How does a binder grip a surface where greasy side chains, charged groups and the backbone of a strand lie side by side? It has to cover the nonpolar parts while giving the polar ones partners as good as the water they lose. Here the surface belongs to an HNH domain-containing protein from Segatella copri, and the binder is a nanobody. Every structure and binding effect described is computed rather than measured.

Target sequence: MGNSIKVNQKELISLWNKAKKVEGKPPAIWRKDIAGAWIRYDQYGKRTPYGWEVSYIRPLSKGGNRDFDNLQLLHWRNNKYKGEDYPVCRTCVSSDGNVNIEKIRIWQIE

Starting nanobody: QVQLVESGGGLVQAEGSLRLSCLVSGDIYGLAAMGWYRQAPGKQREFVARIGIYDRKKYADSVRGRFTISKDNSKKTLYLQMGSLQPEDTAVYYCRLNSEKVYWGQGTQVTVSS

Predicted structure:
Amino acid sequence: MGNSIKVNQKELISLWNKAKKVEGKPPAIWRKDIAGAWIRYDQYGKRTPYGWEVSYIRPLSKGGNRDFDNLQLLHWRNNKYKGEDYPVCRTCVSSDGNVNIEKIRIWQIE
Amino acid sequence: QVQLVESGGGLVQAEGSLRLSCLVSGDIYGLAAMGWYRQAPGKQREFVARIGIYDRKKYADSVRGRFTISKDNSKKTLYLQMGSLQPEDTAVYYCRLNSEKVYWGQGTQVTVSS
């Protein structure tokens, strides 16, 4: 809920370039987040089927900093499901082929 | 079933280099942070390096600048590139994966001669 942050356009493009590319898909439009969920560039900040948000990998409340290295992009549902959990978190959206699916995964971030 | 198999250890001269490998079997690869620890004779096992799922790296002060941790997701393999080796680096090196529980490999011996 309070874990989404806003970044400027330069940072946004840099973060997008960190996301997983998919062979055969235009990388300026389509990427996957760390959990495998499809995200679409123009859906940033929108809670749509391919919407995504930016958050801290390690929350500020748990000793994270505001550096670019501590920023991530996640499908909005994964971001909400993760919340401020760290270093163990859960996500709820992944993919199967070209389709996002409901899939709970548990992550040991670091 | 998760298994970690280290390789690449051996005898090397001081100032030499080695690359250790850790092959991860099972479905847990990529879902957990991984790292390297080492244990010299008569000493406690100590942290060397780790890499998280976002590829963020951390090193023990004693190896910073000399060792590099990396991974190859297509091969499910964790690496430790060790340079400028000194006799003090002599130890058994263990691969570690931290998920629902901690997994260790059986270790690989690194011996640095003076």

Numbering runs sequentially along each chain, not by an antibody scheme. In the starting model, the nanobody's L31 and A33 (CDR1) and I53 (CDR2) form backbone hydrogen bonds with target Q108 and I109. Its Y54 and R56 (CDR2) lie against target I57, and its N98 (CDR3) rests on target Q108. Each step makes replacements in the running best, initially this design, and is compared with it.

Do A33I and Y54F weaken binding? Yes, greatly, by prediction. A33 sits against target E110, and Y54 covers target I34, I57 and I109 while hydrogen bonding to Q72. The variant cannot be placed reliably. Crowding at 33 or the missing hydroxyl at 54 could be responsible, and the starting design stays.

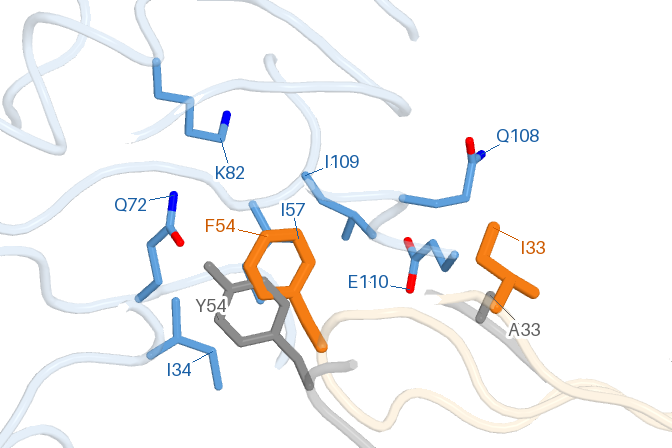
Y54F and A33I overlaid on the earlier pose near target I57, Q72 and E110, with old side chains gray, new ones orange and target residues blue. Here and below, any dashes link polar atoms that lie close in one sampled model; a bond that most other predictions lack is treated as absent in the text.

Does binding get worse or better with L31G, A32S and I53V? Worse, the model suggests, so none is kept. L31 and I53 both lean on target W107, while A32 only grazes target Q108. No dependable pose emerges, perhaps because trimming both hydrophobic side chains leaves the tryptophan poorly covered.

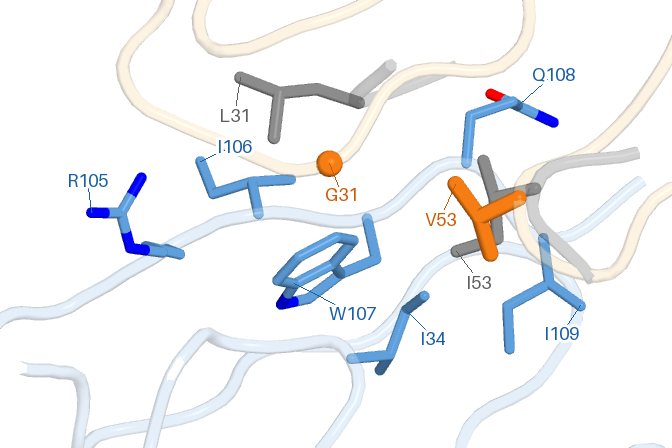
I53V and L31G beside target I34, W107 and I109.

If we make L31F and Y54H, do we lose affinity? No, we are predicted to gain it, and this becomes the running best. F31 reaches target R105 as well as W107, a plausible setting for an aromatic ring, though its backbone bond to Q108 lapses. H54 keeps target I34, I57 and Q72 but drops I109 and the hydrogen bond, and R56 loses a bond to the backbone of target D69. These losses leave the gain hard to explain or assign.

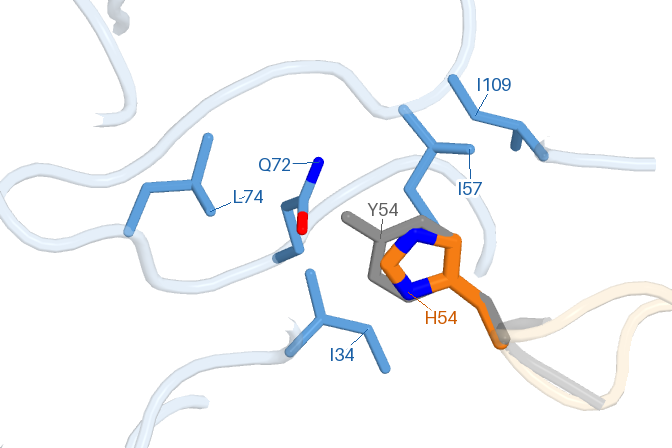
Y54H among target I34, I57 and Q72.

Could I53Y and H54D boost binding? No, predicted binding falls steeply, and both are discarded. I53 nestles among target I34, W107 and I109, with H54 next door. The variant has no trustworthy pose, but a bulky ring and a charge among isoleucines are both plausible liabilities.

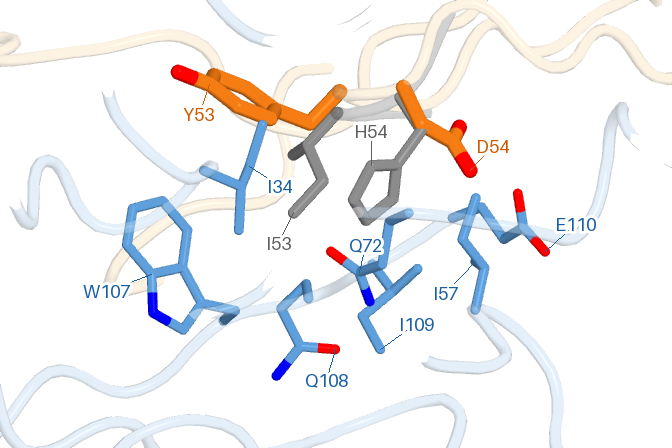
I53Y and H54D overlaid on the earlier pose near target I34, I57 and W107.

Does F31P weaken binding? No, it is predicted to strengthen it, and proline is carried forward. It keeps target W107 and trades R105 for I34. This isolated replacement shows that 31 need not be aromatic; proline may help by stiffening the loop while still offering a nonpolar face.

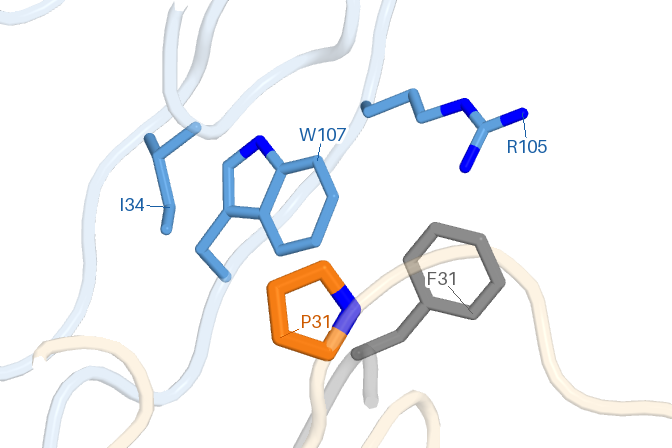
F31P near target I34, R105 and W107.

Is binding worse or better with P31F, M34L and S99L? Better, in the model, giving a new running best. F31 exchanges target I34 for R105 again, and both it and A33 bond to the backbone of target Q108. Unlike serine, L99 packs against target I106 and W107; neighboring E100 also reaches I106, while N98 leaves Q108. The nanobody's residue 34 makes no lasting contact either way. Since phenylalanine alone trailed proline, the wider CDR3 contact is a plausible, unproven source of the gain.

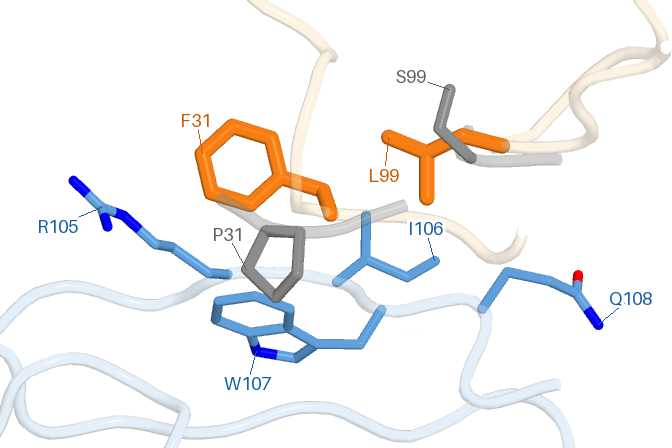
P31F and S99L along target R105 to Q108, with the old binder overlaid on the new pose.

Do we lose affinity with A33Y and H54A? Yes, the computed loss is large, and the pair is dropped. A33 lies close to the target strand, and H54 by now hydrogen bonds to target Q72. With no credible pose, we can only suspect that tyrosine crowds the strand or alanine leaves a hollow.

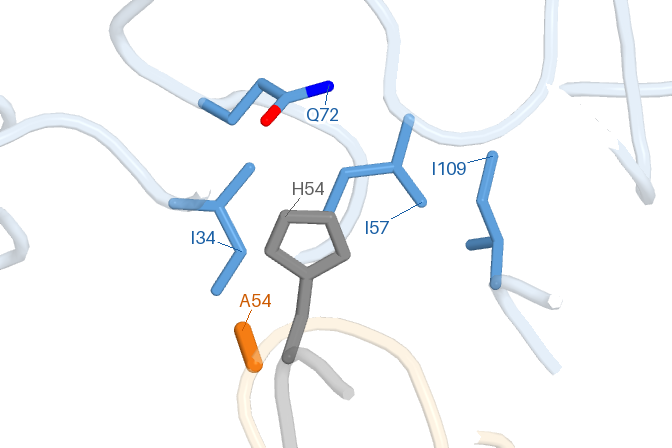
H54A overlaid on the earlier pose near target I34, I57 and Q72.

Might R56E and L99D boost binding? No, they are expected to reduce it sharply, and neither stays. R56 forms a salt bridge with target E110 and a hydrogen bond with N70, near D69. The new pose is uncertain, but glutamate would face like charges, and aspartate would suit target I106 and W107 less well than leucine.

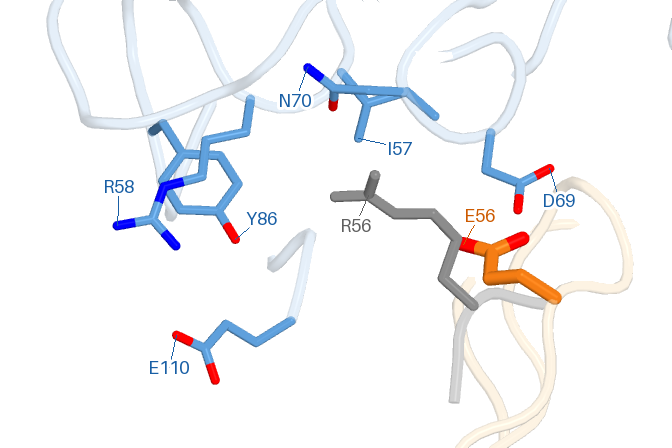
R56E near target D69, N70 and E110.

Do G30D, F31W and L99F weaken binding? Yes, by prediction, so the running best stands. Position 30 still only brushes target W107, and W31 merely repeats phenylalanine's contacts. F99 keeps target I106 but loses W107. N98 regains target Q108, while A33 loses its bond there and E100 leaves I106. The larger rings seem to add bulk without improving the fit.

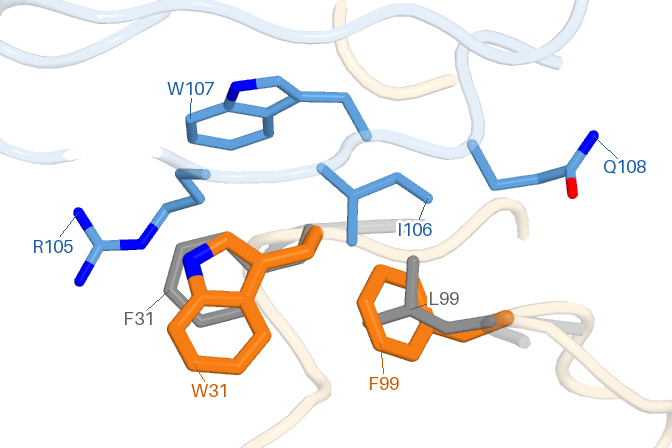
F31W and L99F along target R105 to Q108.

Is binding worse or better with E100D? Far worse, the calculation says, and glutamate stays. E100 packs against target I106, whereas the aspartate variant finds no convincing pose. The charge is unchanged, so reach or loop shape may matter, though one contact hardly explains so large an effect.

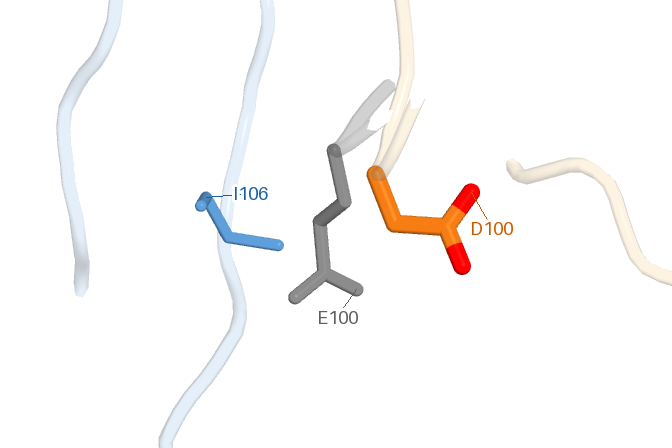
E100D overlaid on the earlier pose beside target I106.

If we make H54Y, do we lose affinity? Yes, predicted affinity plunges, and histidine remains. Tyrosine still touches target I34, I57 and Q72 but lacks histidine's hydrogen bond to Q72. It made such a bond in the starting design, so its fit probably depends on the surrounding residues.

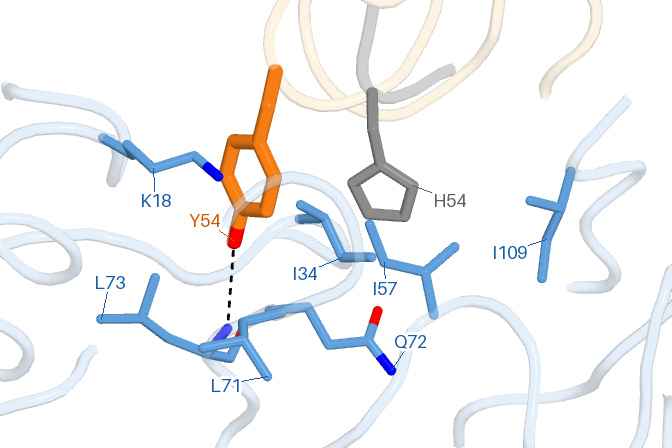
H54Y among target I34, I57 and Q72.

Could G30L and R56Y boost binding? No, modelled binding is much weaker, and both are set aside. G30 scarcely meets target W107, while R56 pairs with target E110, which tyrosine cannot do by charge. That loss is a likely suspect, though the variant cannot be positioned with confidence.

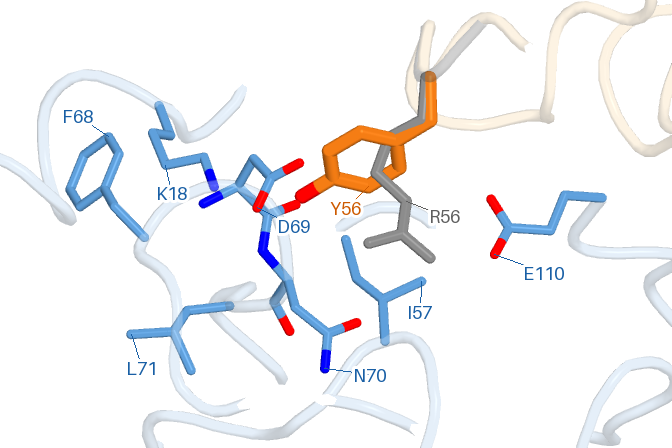
R56Y overlaid on the earlier pose near target I57, N70 and E110.

Do I53V and L99H weaken binding? No, together they strengthen it in the prediction and become the running best. V53 retains isoleucine's packing on target I34, W107 and I109 and its backbone bond to I109, so valine was probably not the main trouble earlier. H99 gives up target W107 but adds a hydrogen bond to the backbone of I106 while still packing on it. N98 also returns to target Q108. Satisfying a backbone polar group may repay the lost nonpolar contact.

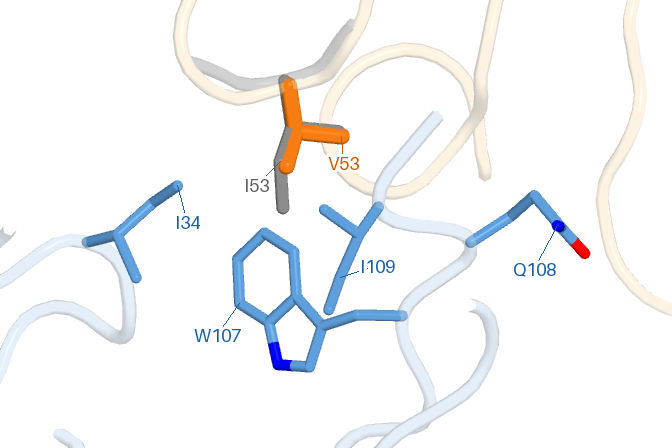
I53V among target I34, W107 and I109.

Does binding get worse or better with F31Y and G52I? Much worse, as computed, so neither is adopted. The pose shifts: Y31 leaves target W107 and Q108 for K103 and the backbone of I106, keeping R105. I52 presses on target Q108, I109 and E110, where glycine hardly made contact. G30 and R50 gain bonds, but A33 loses its hold and V53 leaves target I34. The added bulk may push the nanobody out of register.

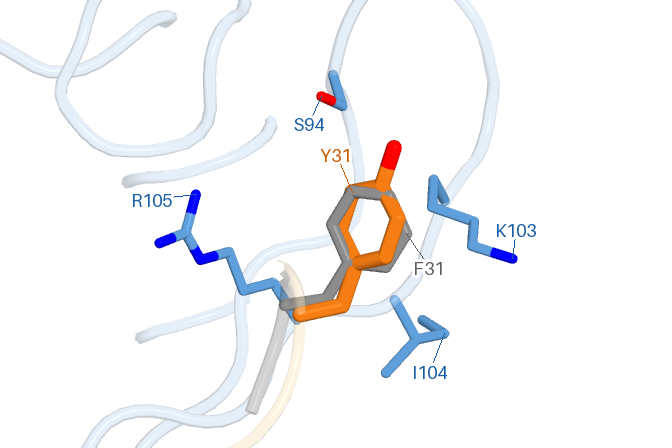
F31Y near target K103 and R105, with the old binder overlaid on the new pose.

Do A32T and A33S cost affinity? Yes, heavily in the model, and both alanines stay. T32 only skims target W107 and Q108, while S33 loses alanine's contacts with Q108 and E110. The nanobody moves, bringing its Y29 onto target K20 and breaking the backbone bonds of F31 and V53. Even modest additions seem to disturb this close approach.

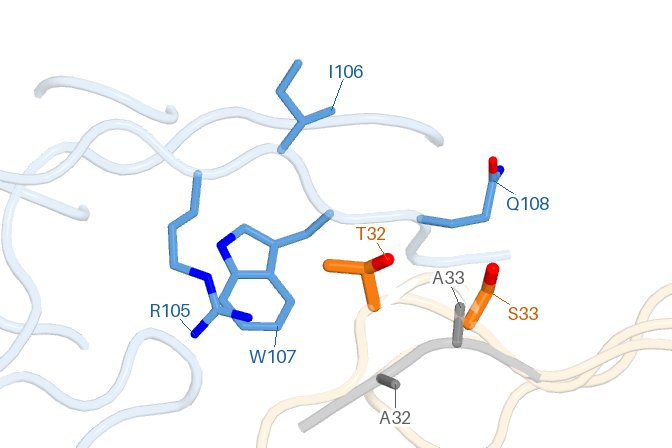
A33S and A32T near target W107 and Q108, with the old binder overlaid on the new pose.

Can G30S, R56S and H99G boost binding? No, a large drop is predicted, and the running best holds. S30 stays peripheral. S56 hydrogen bonds to target E110 but forfeits the salt bridge, I57 and N70. G99 swaps target I106 for a backbone bond to Q108, and H54 loses target Q72. The new bonds apparently cannot replace what the longer side chains supply.

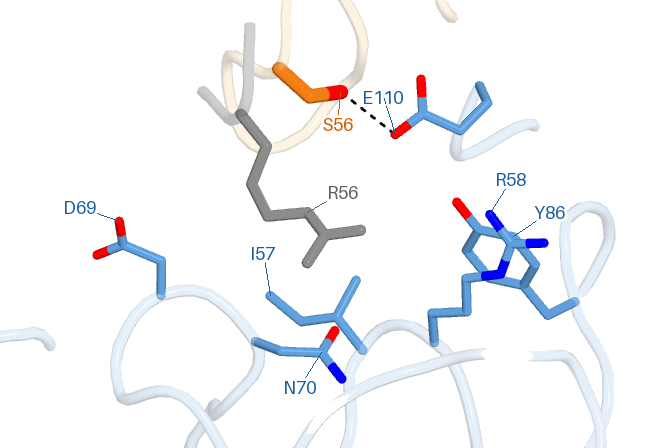
R56S near target I57, N70 and E110.

Do G30K and N98Q weaken binding? No, predicted binding looks about level, and the running best is unchanged. K30, like glycine, barely reaches target W107, and Q98 rests on target Q108 as asparagine does. A33 and H54 lose hydrogen bonds and V53 loses target I34, so a missing contact does not always bring a penalty.

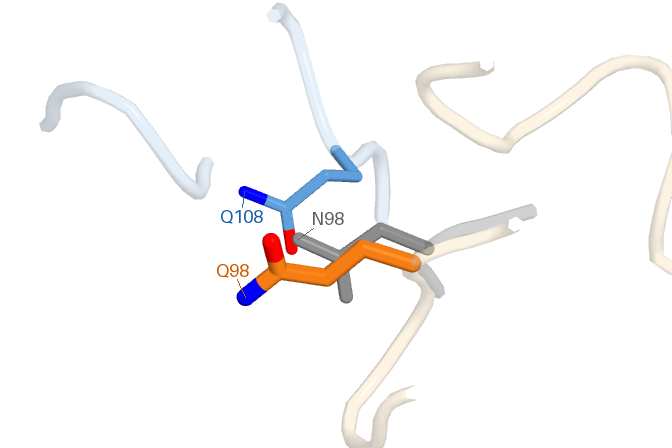
N98Q beside target Q108.

Is binding worse or better with V53Y? Far worse, by prediction, and valine stays. Tyrosine keeps valine's contacts and adds target I57 and a hydrogen bond to Q72. Meanwhile A33 loses its bond to target Q108, and R56 trades its bond to N70 for the backbone of D69. The contacts do not explain the size of the drop; the ring may intrude on space that H54 uses.

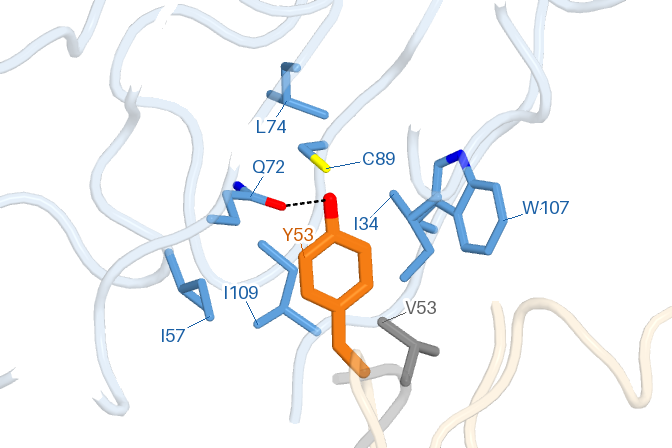
V53Y among target I34, I57, Q72 and W107.

If we make A33F and R56Q, do we lose affinity? Yes, the expected loss is severe, and neither is retained. Both original residues meet target E110, and the variant has no reliable pose. Phenylalanine may crowd the strand, while glutamine cannot supply arginine's charge.

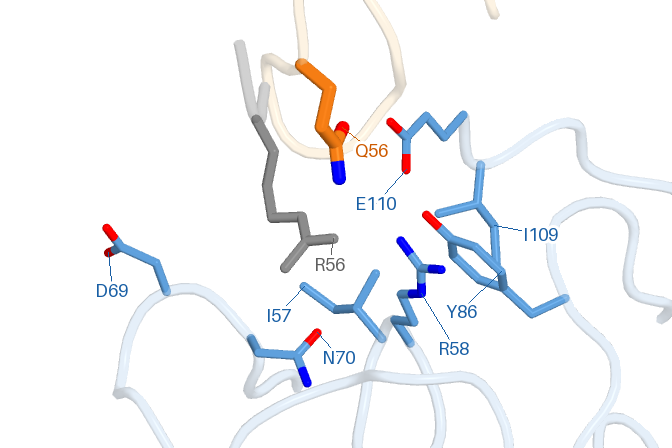
R56Q near target I57, N70 and E110.

The best design overall carries L31F, M34L, I53V, Y54H and S99H. It is predicted to bind far better than the start, with a confidently modelled interface.

Final nanobody: QVQLVESGGGLVQAEGSLRLSCLVSGDIYGFAALGWYRQAPGKQREFVARIGVHDRKKYADSVRGRFTISKDNSKKTLYLQMGSLQPEDTAVYYCRLNHEKVYWGQGTQVTVSS

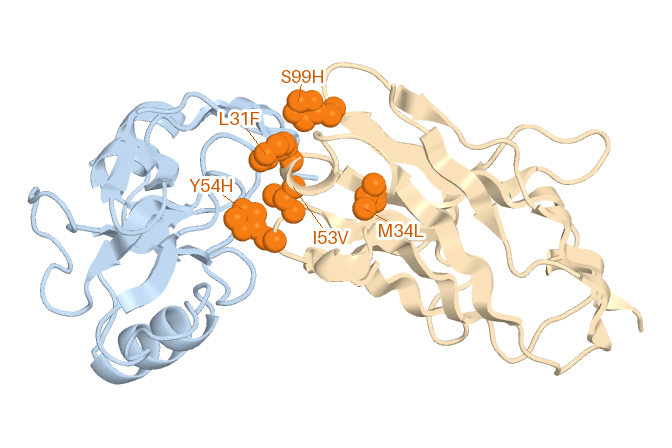
The final complex, with the target pale blue, the nanobody pale orange and side chains that differ from the start as orange spheres.

The predictions favor a nanobody that follows the target's backbone from I106 to I109, hydrogen bonding through its own backbone at 31, 33 and 53. They favor a nonpolar residue at 31 over target W107 (phenylalanine here, though proline also does well) and valine or isoleucine at 53 against target I34, W107 and I109. Histidine suits 54, beside target Q72, and 99, beside target I106, where glutamate at 100 is also preferred to aspartate. Arginines at 50 and 56 pair with target E110. The predictions disfavor tyrosine at 53 and a return to it at 54. Enlarging A33 or G52, replacing R56, and putting aspartate at 54 or 99 also look worth avoiding, although those changes are only seen alongside others.